An antibody Fv against small, acid-soluble spore protein I

The target was small, acid-soluble spore protein I from Bacillales.

Target sequence: MNIASLDLRQAVLHNMHGSSESDVRHTITDAITSGEEKMLPGLGVLLEVFWKNSSAEEQKRFIDIVQQNV

Starting Fv, numbered sequentially along each chain: VH: EVQLVQSGAEVKKPGESLKISCKGSGYDVTSYWIGWVRQMPGKGLEWMGDIFLDDSYTTYSEKFKVQVTISADKSISTAYLQWSSLKASDTAMYYCARISRAGPTGGGRAMDYWGQGTLVTVSS VL: DIVMTQTPLSLSVTPGQPASISCRSSQSLDSSFLGIGLHWYLQKPGQSPQLLIYKASNRASGVPDRFSGSGSGTDFTLKISRVEAEDVGVYYCSQELYLPSTFGQGTKVEIK

Here is the predicted structure of the unmutated complex.
């Protein structure tokens, strides 16, 4: 994987440290609404944060929704 | 009004330690990052690192990571830049700056308010 | 590290004339996800830097409208529509998108 991918993870985590709930929500919704492929790696970093900091129950709810709608 | 007030100029000898300060007022200091910027005599600006005051989460430039320590005491709204052993090459002006919030309505982490600078002179 | 290259490095301007400063980054600053992390600062003689333009095109509080910023990707421009004596100093662009944050070399603006 190239260096740009690693730089993005650090950039997202650094830039979003200390963000309010509203800022996080707007960042996610703006990325999804744009529909641009360039947004996907950033959303992937946020998914990684969610996965590492959520319960098995929360993870299962996520998996169930994805499984049912792909 | 937002203000960042830095500690006064320092004249030191090589090998001495030093801790300079940056005190914020006029805003909720714990909700913002404070960045440190070096300007060597006659030179441009260099980002050294930053710290989020609420939890002291700290990020360093690799160039400065082993040379300085960035810390904070949020109870007195103050960030610090510290050397354990100064070198003559550390002679420079050091600025602190408030880093604006990220996010759609924020300032894109621009350094929107700057301290007055602390001149550090290191000579034998 | 992202290299920020300013041109020109020095600019001597007759009062009342326009000025233009270019900043080019070694990688795109259009993250899409994080927005544009390109900013402009002015350091007047003997003073601390002050923010002029943030996110490429937004004027900071108190900055006169003769200052404007534009650009995207790797190419950004700061324009002063009519240079005044108080505008002398060194102008820096910076990026605050990728670590480490980096500054351009500076453009010194003087009055003829």
């Amino acid at each position: 994987m190239n260096i740009a991918s690693l730089d993005l993870r650090q950039a997202v985590l650094h830039n979003m440290h200390g963000s309010s709930e509203s800022d996080v929500r707007h960042t996610i919704t703006d990325a999804i609404t744009s529909g641009e492929e360039k947004m996907l790696p950033g959303l992937g970093v946020l998914l990684e944060v969610f996965w590492k900091n959520s319960s098995a129950e929360e993870q299962k709810r996520f998996i169930d929704i994805v499984q049912q709608n792909v | 009004e937002v203000q960042l007030v830095q500690s006064g100029a320092e004249v030191k000898k090589p090998g001495e330690s030093l801790k300079i300060s940056c005190k914020g007022s006029g805003y909720d200091v714990t909700s913002y990052w404070i960045g440190w910027v070096r300007q060597m005599p006659g030179k441009g600006l260099e980002w050294m690192g930053d710290i989020f005051l609420d939890d002291s989460y700290t990020t360093y430039s690799e160039k400065f990571k082993v040379q300085v320590t960035i810390s904070a005491d949020k109870s007195i709204s103050t960030a610090y830049l510290q050397w354990s052993s100064l070198k003559a090459s550390d002679t420079a002006m050091y600025y602190c700056a408030r880093i604006s919030r990220a996010g759609p309505t924020g300032g894109g982490r621009a350094m929107d308010y700057w301290g007055q600078g602390t001149l550090v002179t290191v000579s034998s | 590290d992202i290299v920020m290259t300013q041109t020109p490095l020095s600019l001597s301007v007759t009062p009342g004339q326009p000025a233009s400063i270019s900043c080019r980054s070694s990688q795109s600053l259009d993250s899409s996800f994080l927005g544009i992390g390109l900013h402009w600062y002015l350091q007047k003689p003997g003073q601390s830097p002050q923010l002029l333009i943030y996110k490429a095109s937004n004027r900071a509080s108190g900055v006169p409208d003769r200052f404007s910023g534009s650009g995207s990707g790797t190419d950004f421009t700061l324009k002063i529509s009519r240079v005044e004596a108080e505008d002398v100093g060194v102008y820096y662009c910076s990026q605050e998108l990728y670590l480490p944050s980096t500054f351009g070399q500076g453009t010194k603006v003087e009055i003829k």

All structures, and every judgment that a mutation strengthened, weakened or preserved binding, were computed rather than measured.

The first mutant was heavy-chain F52Y/R109S. F52, in CDR-H2, lay against target H17 and G18, while R109, in CDR-H3, hydrogen-bonded to target H14 and touched N15. Predicted binding was about the same, and the starting design remained the current lead. Tyrosine kept the contacts of phenylalanine, and serine hydrogen-bonded to target N15, perhaps offsetting the lost bond to H14.

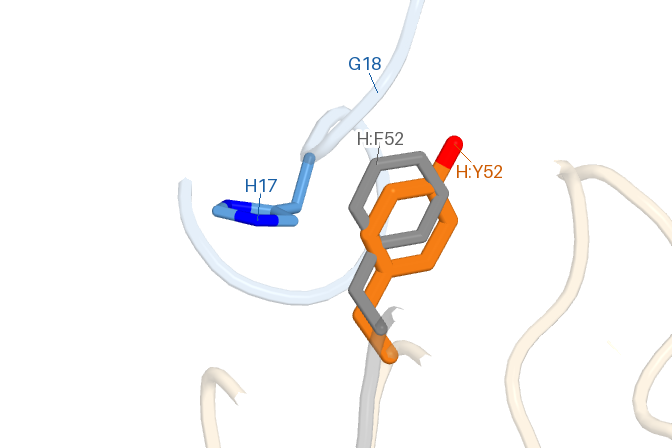
Heavy-chain F52Y beside target H17 and G18, with the old side chain in gray, the new one in orange and target residues in blue. Dashes in these pictures mark polar contacts in a single prediction; the text counts only contacts that most of the models share.

Heavy-chain D55N/P104Q altered a CDR-H2 aspartate that hydrogen-bonded to target H17 and a CDR-H3 proline that rested on target H26. The pair was expected to hurt binding and was dropped. The mutant could not be placed reliably on the target, so losing the aspartate's charge and losing the proline's rigidity both remained possible causes.

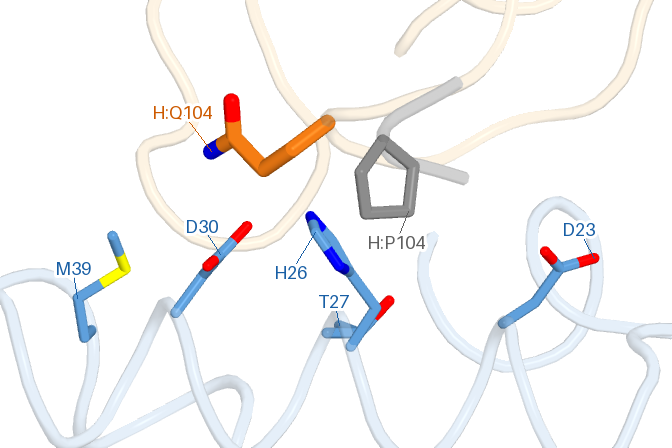
Heavy-chain P104Q with target D23, H26, T27, D30 and M39.

Heavy-chain R109Y/light-chain E96H replaced the arginine at target H14 and N15, along with a CDR-L3 glutamate that grazed N15. The result was a predicted loss, with no dependable model of the complex. Since serine had been tolerated at heavy-chain 109, crowding by the new rings near target N15 seemed likelier than a need for arginine.

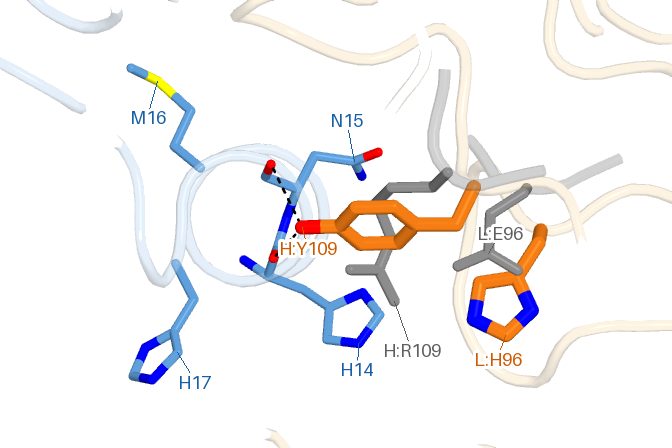
Heavy-chain R109Y/light-chain E96H with target H14, N15, M16 and H17.

Light-chain S32D/F33N changed neighbors in CDR-L1. S32 hydrogen-bonded to target E36 and touched K38 and M39, while F33 sat in a largely hydrophobic patch formed by target V12, T27, A31, M39, G42, L43 and L46. This mutant was predicted to bind worse. Its contacts were uncertain, but asparagine would cover a nonpolar surface poorly, and aspartate might repel target E36.

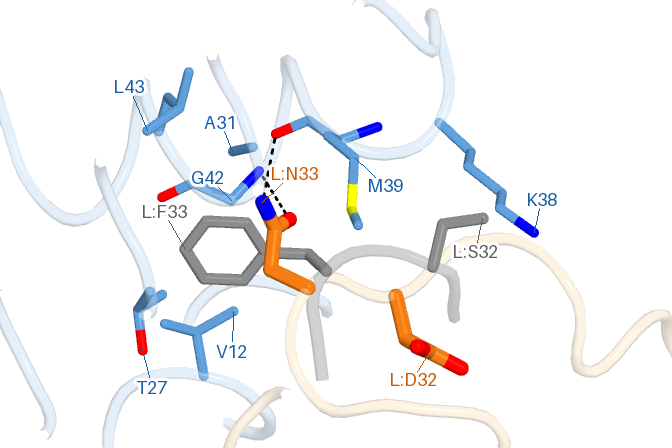
Light-chain S32D/F33N with target V12, T27, A31, K38, M39, G42 and L43.

In heavy-chain W33Y/light-chain Y98E, the original CDR-H1 tryptophan lay against target H14 and H17 and hydrogen-bonded to the H17 backbone, and the CDR-L3 tyrosine touched target D7 and A11. Together the mutations were expected to hurt. No trustworthy structure emerged, although glutamate could have brought a like charge close to target D7 while uncovering A11.

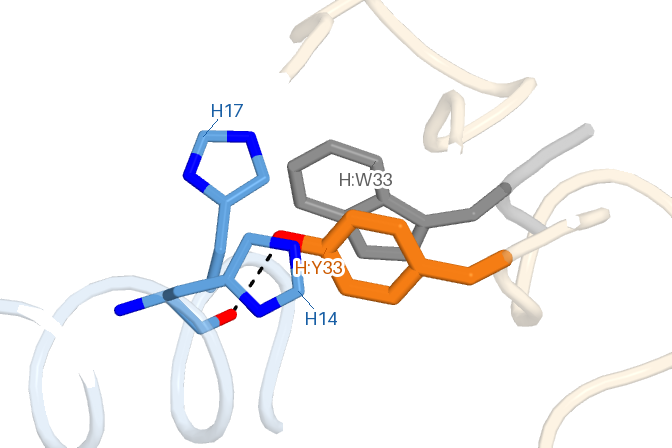
Heavy-chain W33Y beside target H14 and H17.

Heavy-chain D55G/light-chain F33W removed the side chain bonded to target H17 and enlarged the ring in the hydrophobic patch. A large predicted loss followed, and the binding geometry was unresolved. Tryptophan may have been too bulky for the patch, but its effect could not be separated from that of losing the aspartate.

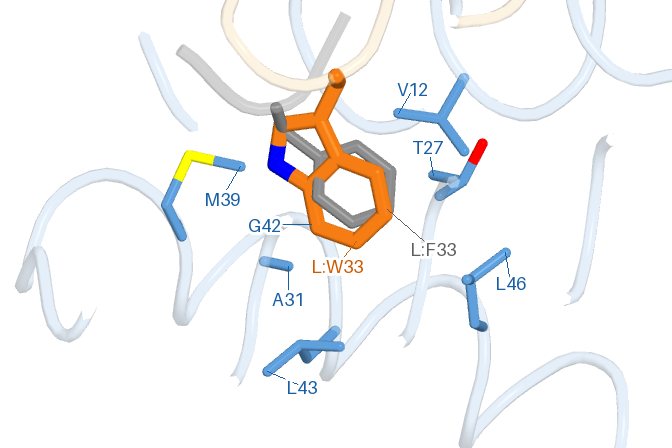
Light-chain F33W among target V12, T27, A31, M39, G42, L43 and L46.

Light-chain L34F/Y98F put phenylalanine in place of both a CDR-L1 leucine touching target A11, V12 and N15 and the tyrosine over target D7 and A11. The mutant was predicted to bind worse. Without a reliable complex, it was unclear whether a rigid ring fitted badly against the target helix or the tyrosine hydroxyl had been useful.

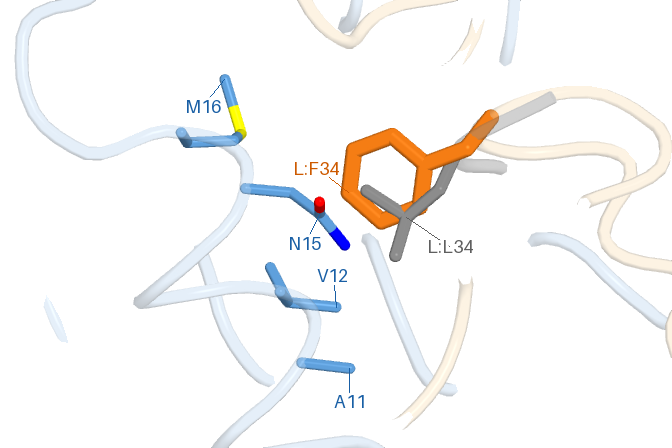
Light-chain L34F with target A11, V12, N15 and M16.

Heavy-chain D55S/light-chain S32Y shortened the hydrogen-bond partner of target H17 and replaced the serine beside target E36, K38 and M39 with a ring. This combination was expected to hurt, and its contacts could not be assigned. Every replacement of heavy-chain D55 had accompanied a predicted loss, suggesting that the carboxylate suited target H17, though none had been made alone.

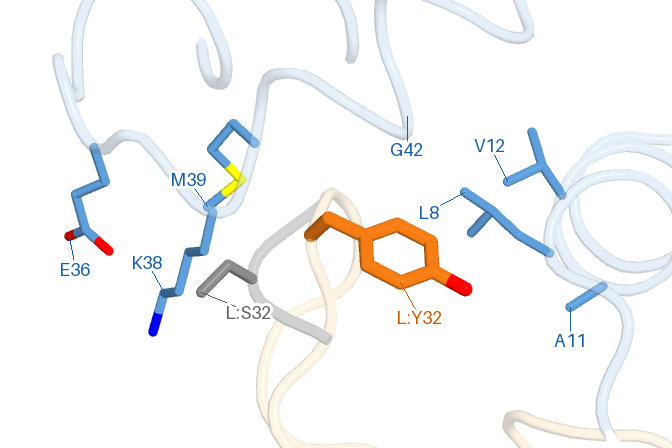
Light-chain S32Y with target residues including E36, K38 and M39.

Heavy-chain T59S/light-chain S32R trimmed a CDR-H2 threonine resting on target H14 and exchanged the serine bonded to target E36 for arginine. Binding was predicted to change little, so the current lead stood. The arginine formed a salt bridge with target E36 and still touched K38 and M39, while heavy-chain S59 only brushed target H14. The two effects may have canceled, or both may have been small.

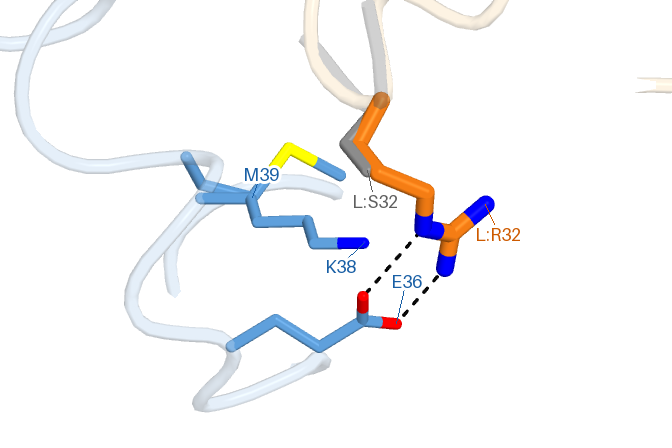
Light-chain S32R beside target E36, K38 and M39.

Heavy-chain A102G/light-chain S32G removed a CDR-H3 methyl group lying against target N15 and the serine side chain at target E36, K38 and M39. The mutant was predicted to bind better and became the current lead. Both glycines made only glancing contact, and heavy-chain T59 no longer rested on target H14, but heavy-chain R101 gained a hydrogen bond to the backbone of target G18. Glycine allows backbone shapes that other residues disfavor, so one or both loops may have settled more comfortably.

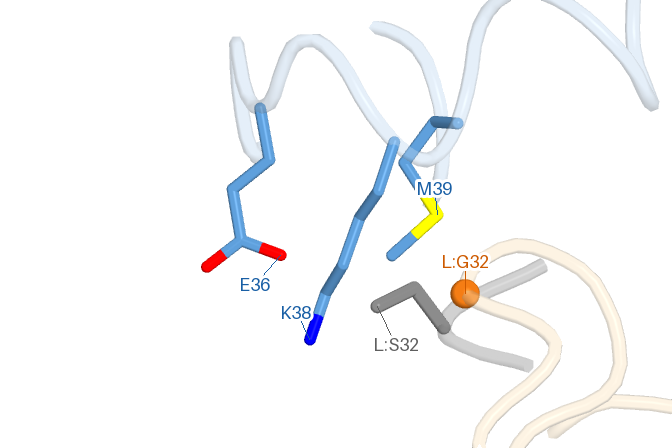
Light-chain S32G beside target E36, K38 and M39.

Heavy-chain F52H/R101L was made on this background. F52 covered target H17 and G18, and R101, in CDR-H3, combined its bond to the G18 backbone with a salt bridge to target D23. The outcome was a predicted loss. Histidine touched only target H17, and leucine found no lasting partner. Elsewhere, light-chain D30 lost a salt bridge to target K38, while light-chain F33 regained contact with target M39. The missing polar bonds were a plausible cause, since leucine can supply neither a charge nor a side-chain hydrogen bond.

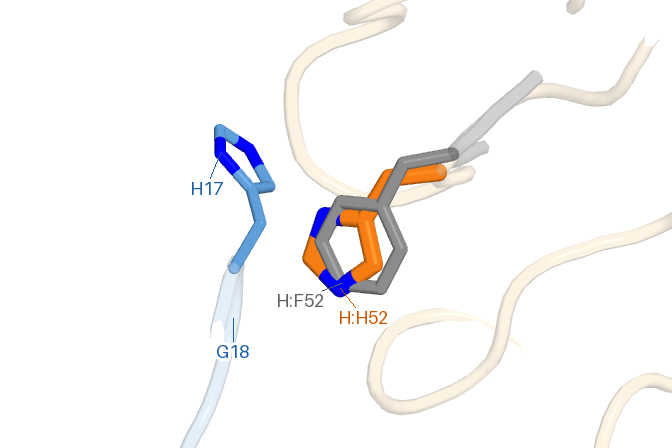
Heavy-chain F52H beside target H17 and G18.

Heavy-chain W33L/light-chain L34W shrank the residue against target H14 and H17 and enlarged the one against target A11, V12 and N15. The pair was expected to hurt severely and gave no credible bound structure. As with the earlier phenylalanine at light-chain 34, an aromatic ring may have needed more room than the helix surface allowed.

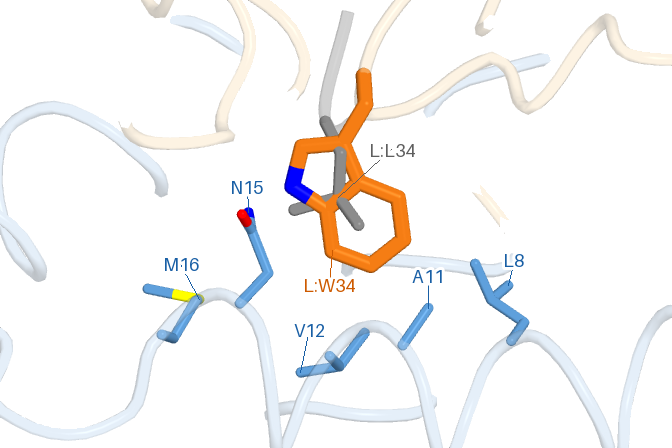
Light-chain L34W with target L8, A11, V12, N15 and M16.

Both mutations of light-chain F33Y/I36E lay in CDR-L1. In the current lead, F33 touched target V12, M16, T27, A31, G42, L43 and L46, whereas I36 had no persistent contact. The mutant was predicted to bind worse. Tyrosine reached target M39 but gave up L43 and L46, suggesting that its hydroxyl was poorly accommodated near those leucines. The glutamate did not engage the target, although it could have disturbed the loop.

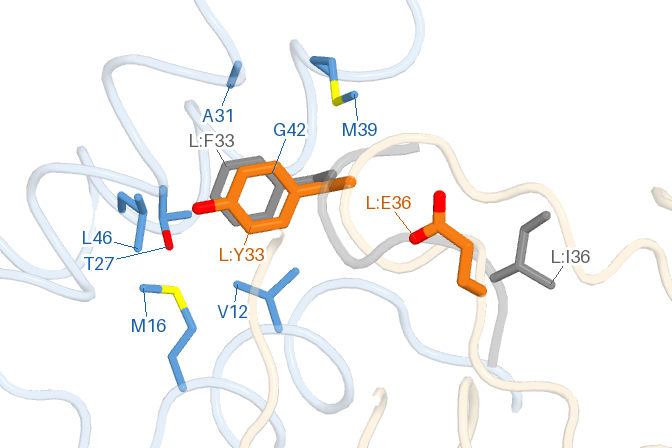
Light-chain F33Y/I36E with target V12, M16, T27, A31, M39, G42 and L46.

Heavy-chain T105R/light-chain F33L changed a CDR-H3 threonine that had no regular partner on the target, together with the phenylalanine in the hydrophobic patch. A predicted gain made this the current lead. The arginine lay along target H26, hydrogen-bonded to it and formed a salt bridge with target D30, while leucine retained target V12, T27, G42, L43 and L46. Heavy-chain T59 returned to target H14, and light-chain D30 settled against target K38. The backbone bond to target N15 passed from light-chain L97 to heavy-chain G103, and light-chain L34 left target A11. The new charge pair probably contributed, with leucine preserving the nonpolar fit, but neither mutation was tested alone.

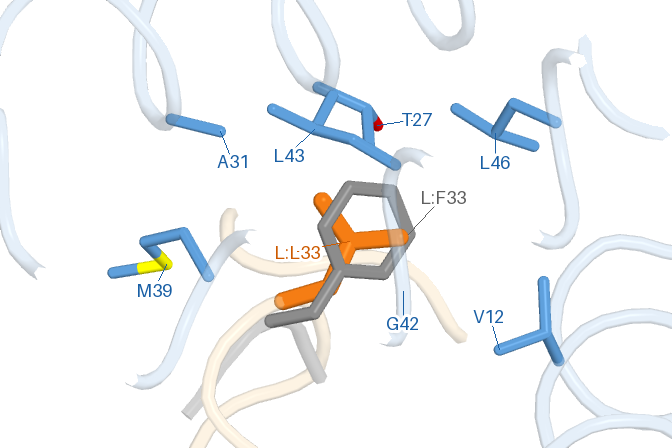
Light-chain F33L among target V12, T27, A31, M39, G42, L43 and L46.

Heavy-chain D50I/R105Q replaced a CDR-H2 aspartate hydrogen-bonded to target H14 and the new arginine at target H26 and D30. It was predicted to bind far worse. Isoleucine touched target H14 without bonding to it, and glutamine lost target H26 and held D30 by a hydrogen bond in place of the salt bridge. The recent contacts of heavy-chain T59 and G103 and light-chain D30 also vanished, though light-chain L34 recovered target A11. Weakening polar contacts at separate sites at once probably explained the size of the loss.

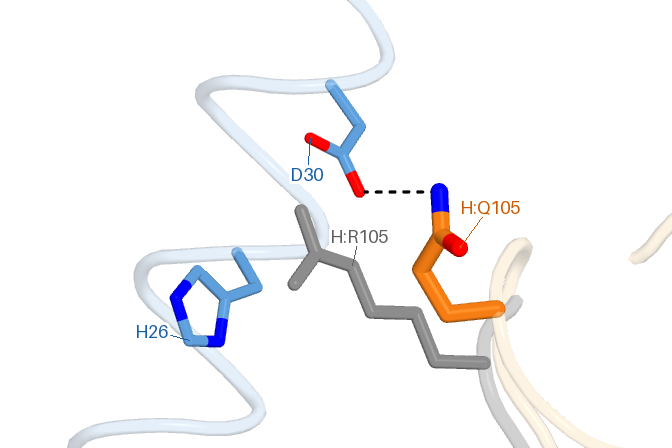
Heavy-chain R105Q beside target H26 and D30.

Light-chain G37L/E96Q altered positions in CDR-L1 and CDR-L3, neither in sustained contact with the target. The pair was expected to be roughly neutral and was not kept. Leucine just reached target N15, glutamine remained unengaged, and light-chain D30 no longer lay against target K38. Both mutated sites seemed peripheral enough to accept these side chains.

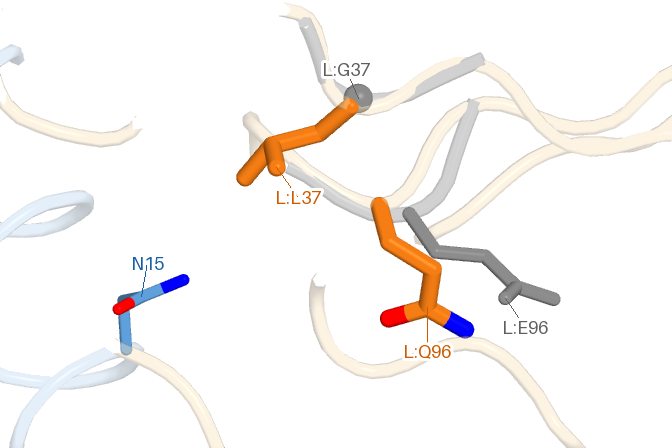
Light-chain G37L/E96Q with target N15.

In heavy-chain P104S/light-chain L99I, the CDR-H3 proline had by now come to rest on target T27, and the CDR-L3 leucine touched target Q10 and H14. These mutations were expected to help and were carried into the current lead. Serine fitted against target T27 and D30, hydrogen-bonding to D30 and the H26 backbone, and to T27 through its own backbone. Isoleucine kept only target H14, and light-chain L97 gained contact with target A11. Proline cannot donate hydrogen bonds, so the serine network was a likely contributor, though isoleucine may have shared the credit. The glutamine tried earlier may have been too long, or been masked by its companion mutation.

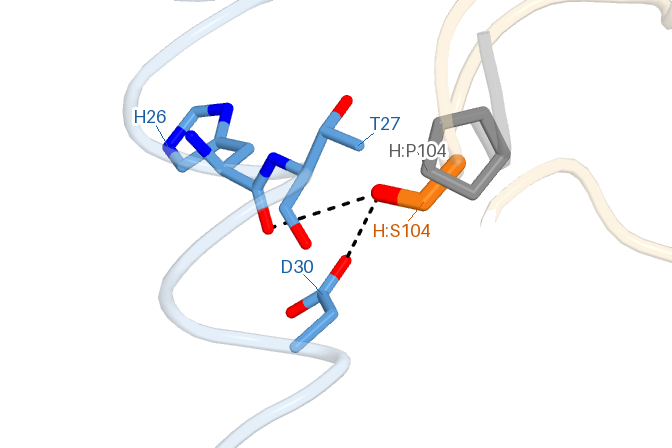
Heavy-chain P104S beside target H26, T27 and D30.

Heavy-chain W33N/R109L replaced the tryptophan against target H14 and H17 and the arginine that bonded to H14 and touched both it and N15. Predicted binding was essentially unchanged, and the current lead was retained. Asparagine made no lasting contact, and leucine kept only target N15, so the contacts did not explain the tolerance. The result suggested that earlier losses involving heavy-chain W33 could have owed much to the accompanying light-chain mutations.

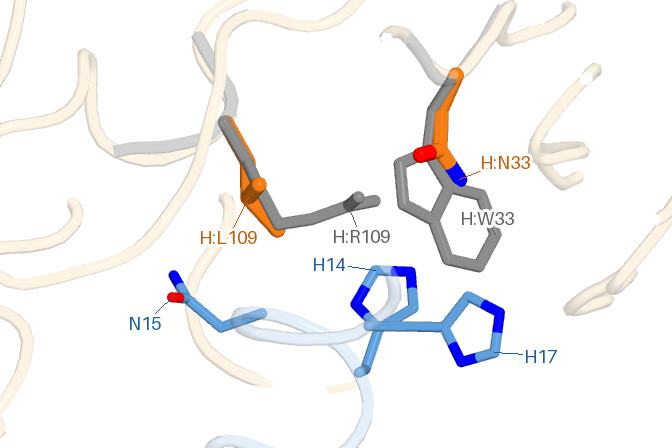
Heavy-chain W33N/R109L with target H14, N15 and H17.

The best design overall carried heavy-chain A102G/P104S/T105R and light-chain S32G/F33L/L99I. It was predicted to bind far better than the starting Fv, and its interface was modelled with moderate confidence.

Final Fv: VH: EVQLVQSGAEVKKPGESLKISCKGSGYDVTSYWIGWVRQMPGKGLEWMGDIFLDDSYTTYSEKFKVQVTISADKSISTAYLQWSSLKASDTAMYYCARISRGGSRGGGRAMDYWGQGTLVTVSS VL: DIVMTQTPLSLSVTPGQPASISCRSSQSLDSGLLGIGLHWYLQKPGQSPQLLIYKASNRASGVPDRFSGSGSGTDFTLKISRVEAEDVGVYYCSQELYIPSTFGQGTKVEIK

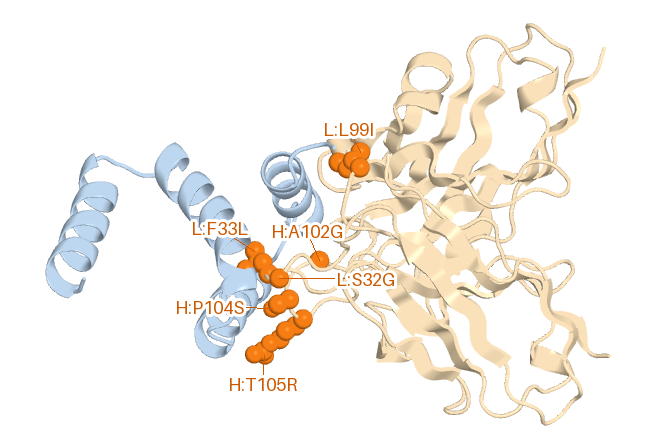
The final complex, with the target in pale blue, the binder in pale orange and side chains that differ from the start as orange spheres.

Because all mutations came in pairs, preferences at single positions remained inferences. On the light chain, the predictions favored moderately sized nonpolar side chains: leucine at 33 for the patch around target V12, G42, L43 and L46, and leucine at 34 against target V12, N15 and M16. Light-chain Y98 covered target D7 and A11, and light-chain I99 met target H14. Glycines at light-chain 32 and heavy-chain 102 were favored together, despite making little contact themselves.

On the heavy chain, the predictions favored matched polar groups: aspartates at 50 and 55 for target H14 and H17, arginines at 101 and 105 for target D23 and D30, and a small hydrogen-bonding residue at 104 for target H26, T27 and D30. Heavy-chain 52 accepted phenylalanine or tyrosine over target H17 and G18, while heavy-chain W33 and R109 appeared replaceable. The predictions argued against polar or oversized residues at light-chain 33, aromatic rings at light-chain 34, and removing the charges at heavy-chain 50, 55, 101 and 105.